# Nanobody design against a Mesorhizobium VapC family toxin

Target, a type II toxin-antitoxin system VapC family toxin from Mesorhizobium: MYLLDTQALTDLVSGSKNAIRDRVERAEMQDHDVKASVVSFGLLKARILAMSDPSARDVWERRFEVARRKMRASGDLLEVSEATAMEFAFLYGLDLFRGNAAGQAIPLGDGDLLVLATAISEGFTLLTNDAQGYAEAIRNRGLLVEQV

Starting nanobody, numbered sequentially along the chain: DVQLVESGGGLVQPGGSLRLSCAASGRTSSIKWMGWFRQAPGKAREFVVAINSGGFILDAVSLEGRFTISRDNAKNTVYLQINSLRPEDTAVYYCASTTGPRAIRRMLNGEPDYWGQGTLVTVSS

The two are predicted to dock like this:
Amino acid sequence: MYLLDTQALTDLVSGSKNAIRDRVERAEMQDHDVKASVVSFGLLKARILAMSDPSARDVWERRFEVARRKMRASGDLLEVSEATAMEFAFLYGLDLFRGNAAGQAIPLGDGDLLVLATAISEGFTLLTNDAQGYAEAIRNRGLLVEQV
Amino acid sequence: DVQLVESGGGLVQPGGSLRLSCAASGRTSSIKWMGWFRQAPGKAREFVVAINSGGFILDAVSLEGRFTISRDNAKNTVYLQINSLRPEDTAVYYCASTTGPRAIRRMLNGEPDYWGQGTLVTVSS
């Protein structure tokens, strides 16, 4: 079982060829489930609503709705459980971030902490394009990660 | 406990450069982030930049890359290189460190666990 983090979901929805899309296609050919949290969809929707270019916003909204409906129909759209909310409390005290190639740390927001908590509480492997800032969750909470 | 000692402040002309140092001593293995704040006369103390032992950097966006942090893990020392100095960079520069939980957020919120005494940087024409 795989869970996309928010950036991986964004890459999947982007319509561009990228490593996440290729990895998801390969998992689907192997009959492996790829899931996403409602929290990641909510965070992506908020970014779409904030786009100033109406043309780009309309394209992203269409792709967003296709992906959301597909995952809902297949049972791959996950809600936040009580177990996930309790795991979030443990992650809240950790130093979790996304790194970039320039070596900058961007702290994870509470929504992204809930996404990591979903992976931990469900026992899913988190698919991500950057696991550098997840080290404390891997070590202290048993987060399983595949960096694509 | 952790002690932080800054050095390298002084008087410089606009357009000049300066390198500040902060040496940590005591229970340095507990440090998660070390970094710099500054306080200009009559202003609130503001976050400048911080670095962890893995070399990841927290930046204040408003400083536009003129400030570069580095560290020497063996010496428990961080350095702040300040380039293209402007009169508005005149401030007391404080070293700060965070330990324990939520270290990133406490650094960004201006709530580090330890402060240095500060070193004055004056930029004057």

Nothing here is measured in an assay; all structures and effects on binding are model predictions.

## CDR2 side chains

The first candidate carries F56L in CDR2, and computed binding goes down relative to the starting design. Phe56 lies against the target's Phe97, Gly99, Gly103 and Gln132. Leucine trades Gly99 for Ala105, while the binder's Leu58 loses its own contact with that alanine. A flat ring probably covers this glycine-rich surface better than a branched side chain.

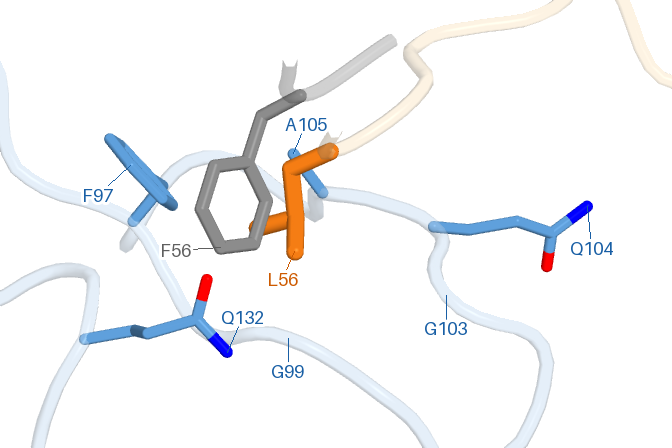
F56L beside target Phe97, Gly99, Gly103, Ala105 and Gln132, with the old side chain in gray, the new one in orange and target residues in blue. These views use one predicted model apiece and draw its polar contacts as dashes; the text goes by what most predictions agree on, which may be fewer bonds.

With L58K, also in CDR2, computed binding drops sharply. Leu58 rests on the target's Ala105, but the lysine variant has no reliable pose to inspect. A charged, flexible side chain may be a poor partner for that small nonpolar group.

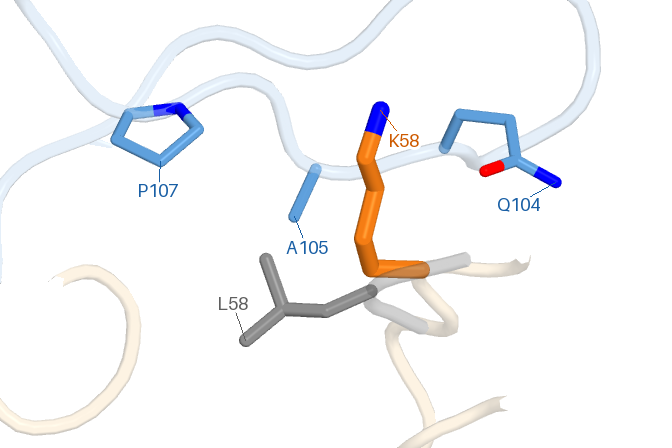
L58K near target Gln104, Ala105 and Pro107.

## CDR3 and CDR2 around the target's Asp95 and Phe97

I104L, in CDR3, leaves computed binding essentially unchanged. Like isoleucine, leucine makes a backbone hydrogen bond to the target's Asp95 and packs against Asp95, Phe97 and Pro107. The site appears to accept either branching pattern, and the starting design remains the current lead.

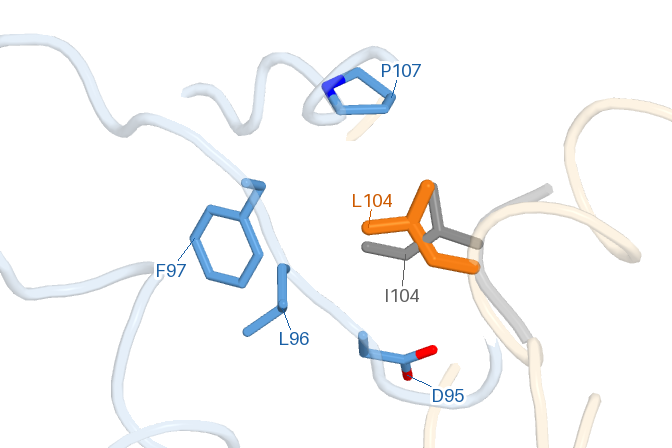
I104L among target Asp95, Leu96, Phe97 and Pro107.

A candidate combining F56L with L108I in CDR3 is far inferior by the score. The binder's Leu108 only grazes the target's Pro107, and the pair of replacements yields no dependable pose. Since F56L alone is less costly, L108I seems to add to the damage, though its slight original contact does not explain why.

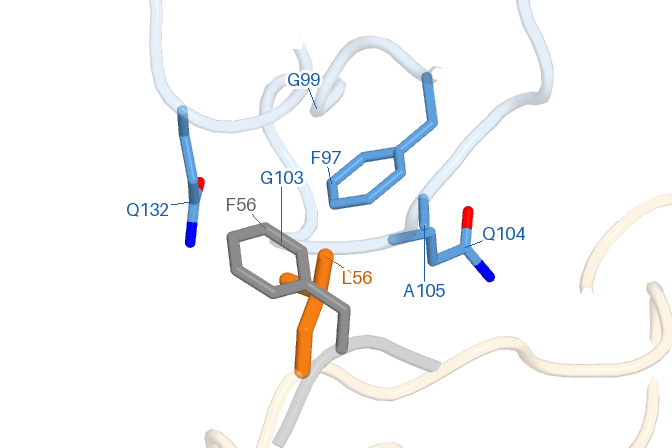
F56L with target Phe97, Gly99, Gly103, Ala105 and Gln132.

Computed binding also falls steeply with A103K in CDR3. The binder's Ala103 hydrogen-bonds through its backbone to the target's Asp95. Lysine next to aspartate might suggest a salt bridge, but the model cannot place this variant with confidence. A long side chain may disturb a loop that has to approach the target closely.

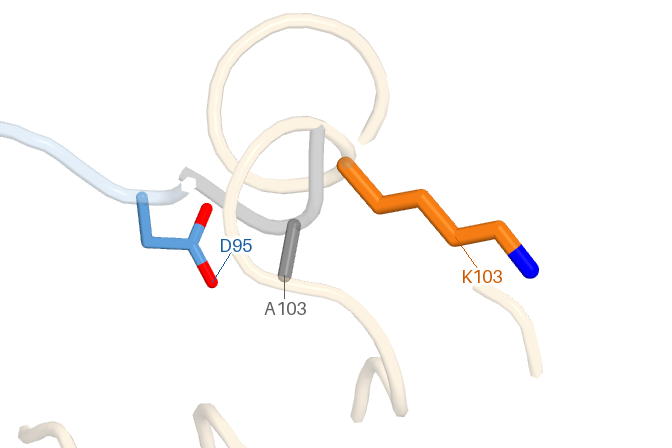
A103K near target Asp95, with the variant laid onto the earlier design's pose.

F56W makes computed binding go up, and this candidate becomes the current lead. Tryptophan keeps all of phenylalanine's partners and also reaches the target's Gln104 and Ala105. In CDR3, Arg105 gains a hydrogen bond and packing with the target's Tyr92, although Ile104 loses contact with the target's Phe97. The ranking of leucine below phenylalanine below tryptophan suggests that this surface rewards a broad aromatic face.

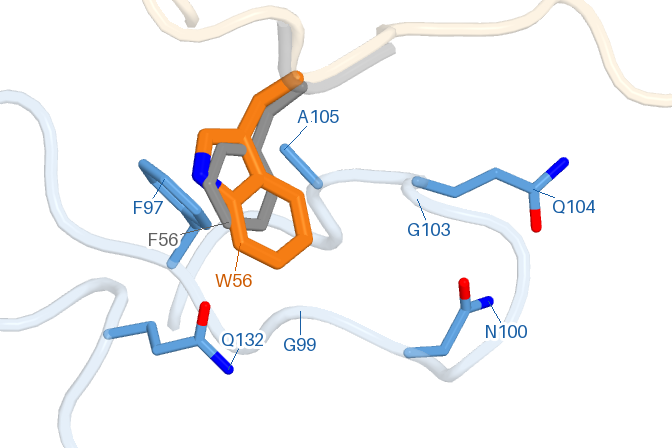
F56W against target Phe97, Gly99, Gly103, Gln104, Ala105 and Gln132.

## CDR1

The W33H candidate is much inferior to the current lead by the score. Trp33 makes only light contact with the target's Asp95 and Ala105, and histidine retains just the former. So small a change does not account for the loss. The larger ring may help support the neighbouring binder loops.

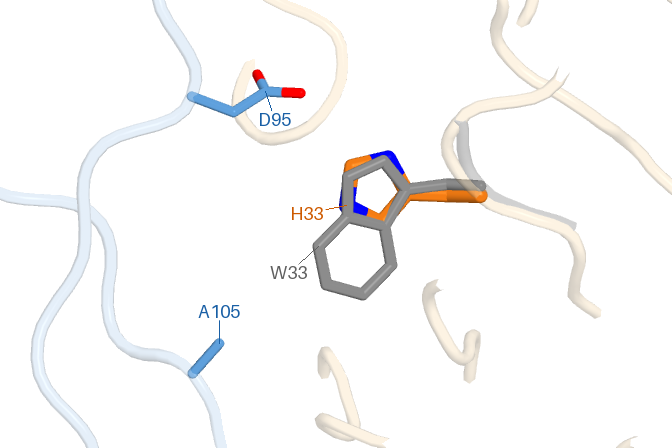
W33H near target Asp95 and Ala105.

## The CDR3 and CDR2 contact patches

With I104T, computed binding goes down. Threonine keeps the backbone hydrogen bond to the target's Asp95 and the contact with Pro107, but exchanges packing on Asp95 for another hydrogen bond. The binder's Ala103 loses its bond to Asp95, and Arg105 leaves the target's Tyr92. The added polar interaction apparently does not repay the loss of nonpolar bulk.

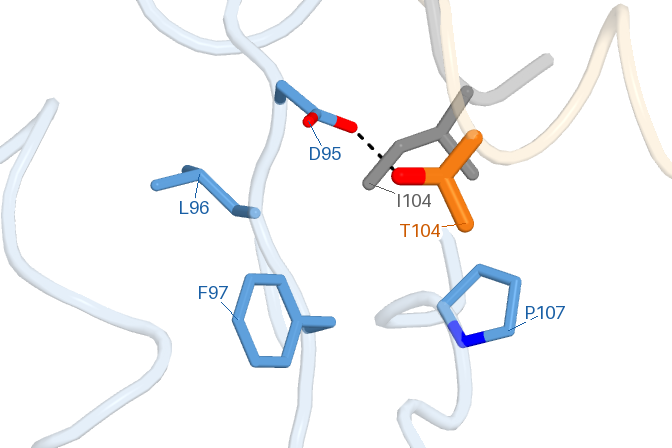
I104T among target Asp95, Leu96, Phe97 and Pro107.

Pairing W56L with R102Y in CDR3 lowers computed binding greatly. In the current lead, Trp56 covers the patch around the target's Phe97, while Arg102 packs against the target's Tyr92 and Gly93 and forms a backbone-to-backbone hydrogen bond with Gly93. No trustworthy pose emerges for the variant. Leucine is already unfavorable at position 56, so the share due to tyrosine is unknown.

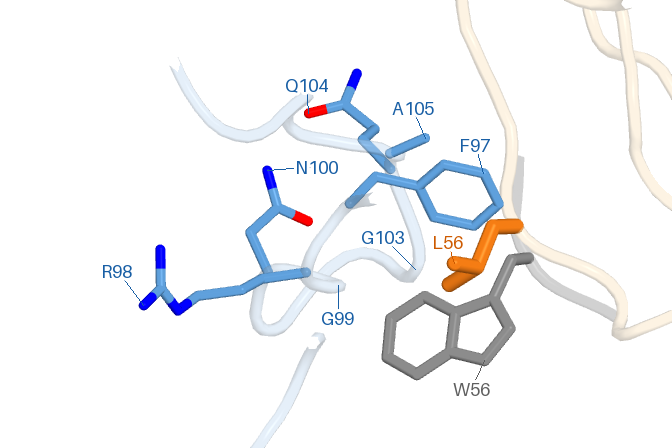
W56L beside the target stretch from Phe97 to Ala105.

By the score, I104R is far inferior to the current lead. Ile104 packs against the target's Asp95 and Pro107, whereas the arginine variant's placement is uncertain. Despite the nearby acid, this site seems to favor a nonpolar side chain over a charged one.

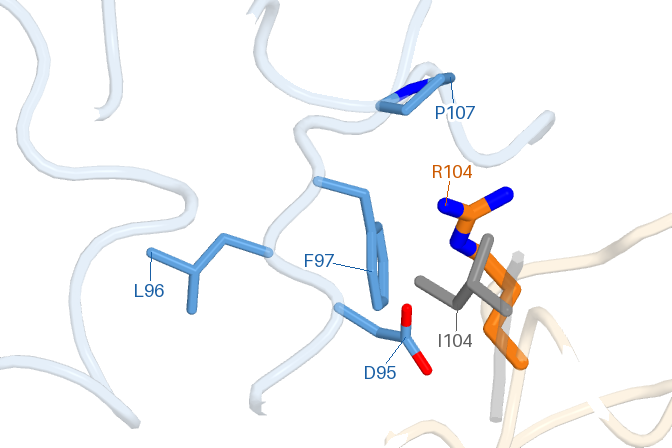
I104R near target Asp95, Leu96, Phe97 and Pro107.

The next candidate joins I57T in CDR2 with P101R in CDR3, and it is superior by the score. Both replacements are carried forward. Position 57 keeps its backbone-to-backbone hydrogen bonds with the target's Gly103 and Ala105, and position 101 still only brushes Gly93.

The contact changes lie elsewhere. The binder's Arg102 gains a hydrogen bond to the backbone of the target's Tyr92, Ile104 regains Phe97, and Asp59 packs against Gln104. Meanwhile Trp56 loses the target's Ala105 and Arg105 loses Tyr92. Removing proline may let CDR3 settle differently, but this candidate cannot separate the two replacements.

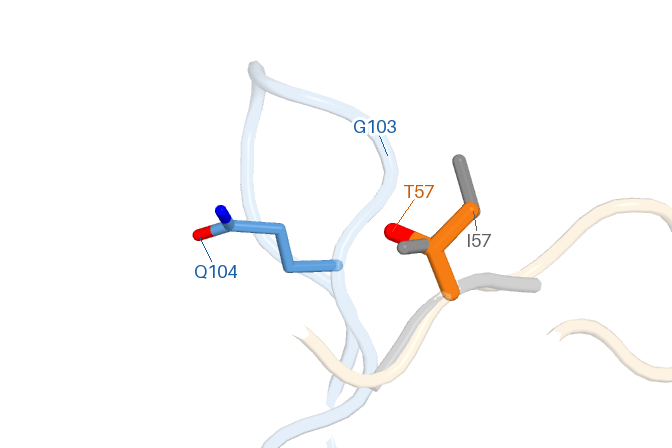
I57T beside target Gly103 and Gln104.

Computed binding goes up again with I104M, which joins the current lead. Methionine keeps the backbone hydrogen bond to the target's Asp95 and the packing against Asp95, Phe97 and Pro107, and the binder's Trp33 now hydrogen-bonds to Asp95. With the partners at position 104 unchanged, the benefit may come from an unbranched, flexible nonpolar chain fitting them more comfortably.

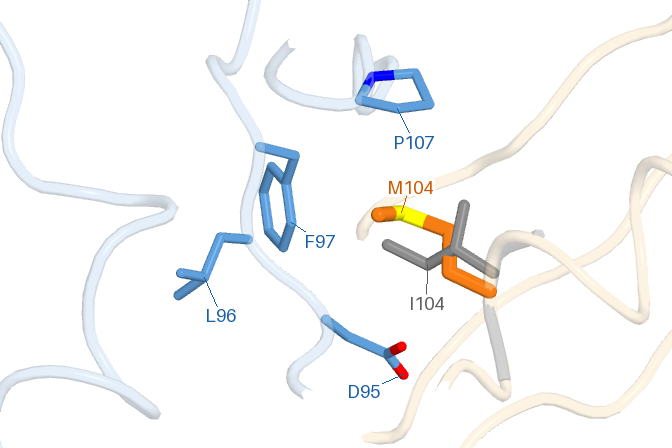
I104M among target Asp95, Leu96, Phe97 and Pro107.

## CDR3 from position 103 to 108

Together, R105G and L108F send computed binding down. Arg105 hydrogen-bonds to the backbone of the target's Leu108, and the binder's own Leu108 lightly touches the target's Pro107. Neither new residue holds a consistent contact, and the binder's Arg102 loses its bond to the Tyr92 backbone. Losing the arginine side chain is a plausible cause, but neither replacement is tested alone.

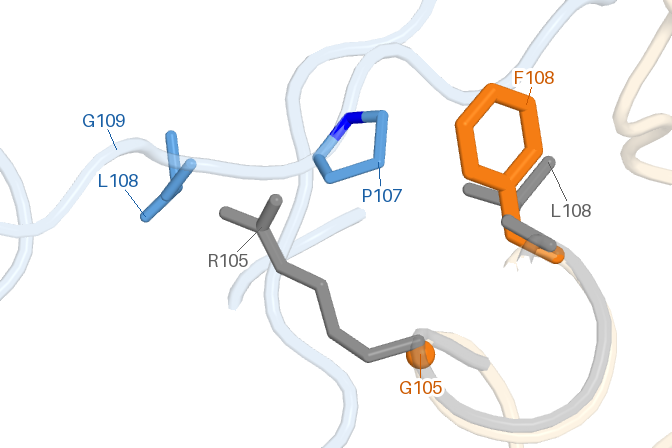
R105G and L108F near target Pro107, Leu108 and Gly109.

A103L with L108I is markedly inferior by the score. Locally little changes: position 103 keeps its backbone bond to the target's Asp95, and position 108 still skims Pro107. Farther away, the binder's Lys32 loses its salt bridge with the target's Glu136, Trp56 loses Gln132, and Asp59 loses its packing on Gln104. Extra bulk at 103 could shift the whole binder, consistent with the A103K result, but L108I may also contribute.

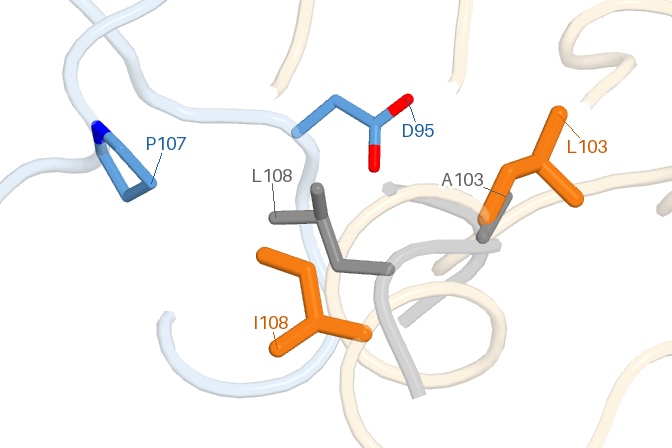
A103L and L108I near target Asp95 and Pro107.

The combination of M104W and R105P brings a large drop in computed binding. Met104 and Arg105 together reach the target's Asp95, Phe97, Pro107 and Leu108, and without them the model finds no convincing pose. Tryptophan may be too large, while proline removes a hydrogen-bonding side chain and constrains the loop. Either or both could be responsible.

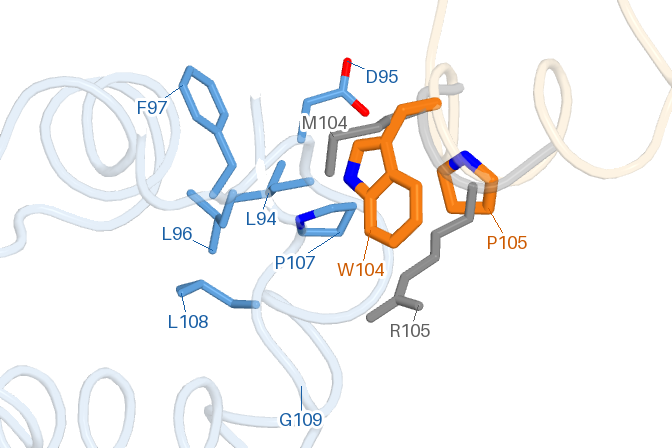
M104W and R105P beside target Asp95, Phe97, Pro107 and Leu108.

## CDR2 along the target's strand

D59T leaves computed binding about level and is not carried forward. Asp59 packs against the target's Gln104, which threonine touches only lightly. Neither that packing nor the negative charge appears to matter much.

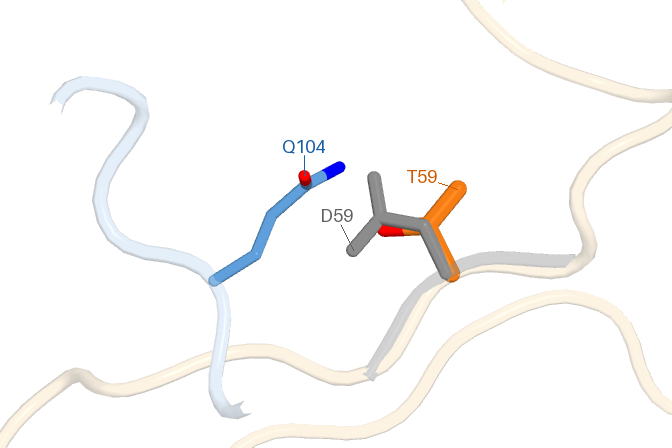
D59T beside target Gln104.

T57I, which restores the starting residue, is roughly equal to the current lead by the score, so threonine stays. Both residues make the same backbone hydrogen bonds with the target's Gly103 and Ala105. The binder's Trp56 regains Ala105, while Asp59 loses its packing on Gln104. This points to P101R as the likelier source of the earlier paired gain, although Met104 is now present too.

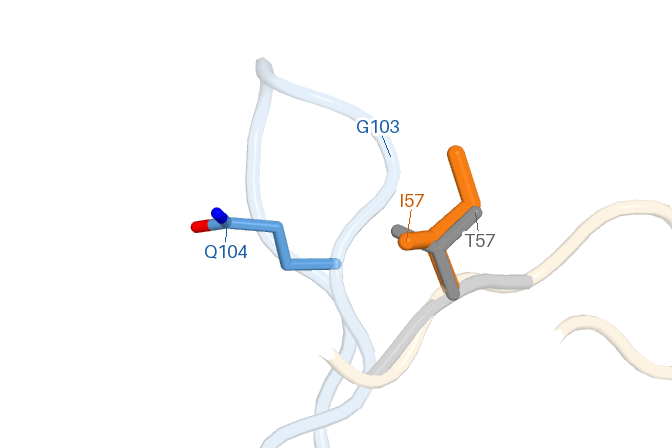
T57I beside target Gly103 and Gln104.

## The resulting interface

The best design carries F56W, I57T, P101R and I104M. It is far superior to the starting nanobody by the score, and its interface is predicted with confidence.

Final nanobody: DVQLVESGGGLVQPGGSLRLSCAASGRTSSIKWMGWFRQAPGKAREFVVAINSGGWTLDAVSLEGRFTISRDNAKNTVYLQINSLRPEDTAVYYCASTTGRRAMRRMLNGEPDYWGQGTLVTVSS

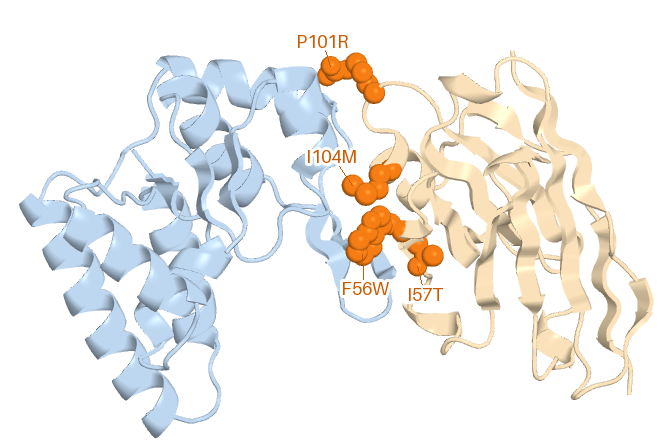
The whole final complex, with the target in pale blue, the binder in pale orange and side chains that differ from the start as orange spheres.

In CDR2, the predictions favor a large aromatic residue at position 56, with tryptophan the best tried, spread over the target's Phe97, Gly99, Gly103, Gln104 and Gln132. Position 57 pairs with the target's strand through its backbone and accepts threonine or isoleucine. Position 58 is better as leucine than lysine against the target's Ala105, while 59 tolerates aspartate or threonine.

In CDR3, they favor a medium-sized nonpolar residue at 104, preferably methionine, against the target's Asp95, Phe97 and Pro107. They also favor keeping alanine at 103, whose backbone joins that of 104 in bonding to Asp95. Arginine probably suits 101 better than proline, despite making little contact. Arg102, on the target's Tyr92 and Gly93, and Arg105, bonded to the backbone of the target's Leu108, look worth retaining, though each is replaced only as part of a pair. In CDR1, Trp33 hydrogen-bonds to the target's Asp95, and Lys32, never varied, forms salt bridges with Asp95 and Glu136.

The predictions argue against leucine at binder position 56, histidine at 33, and threonine or arginine at 104. Larger residues at 103 and replacements of the binder's Leu108 also appear only in inferior candidates, mostly in pairs. Above all, the target's Asp95 is no invitation to add positive charge at 103 or 104: the modelled interface favors backbone hydrogen bonds and nonpolar packing there.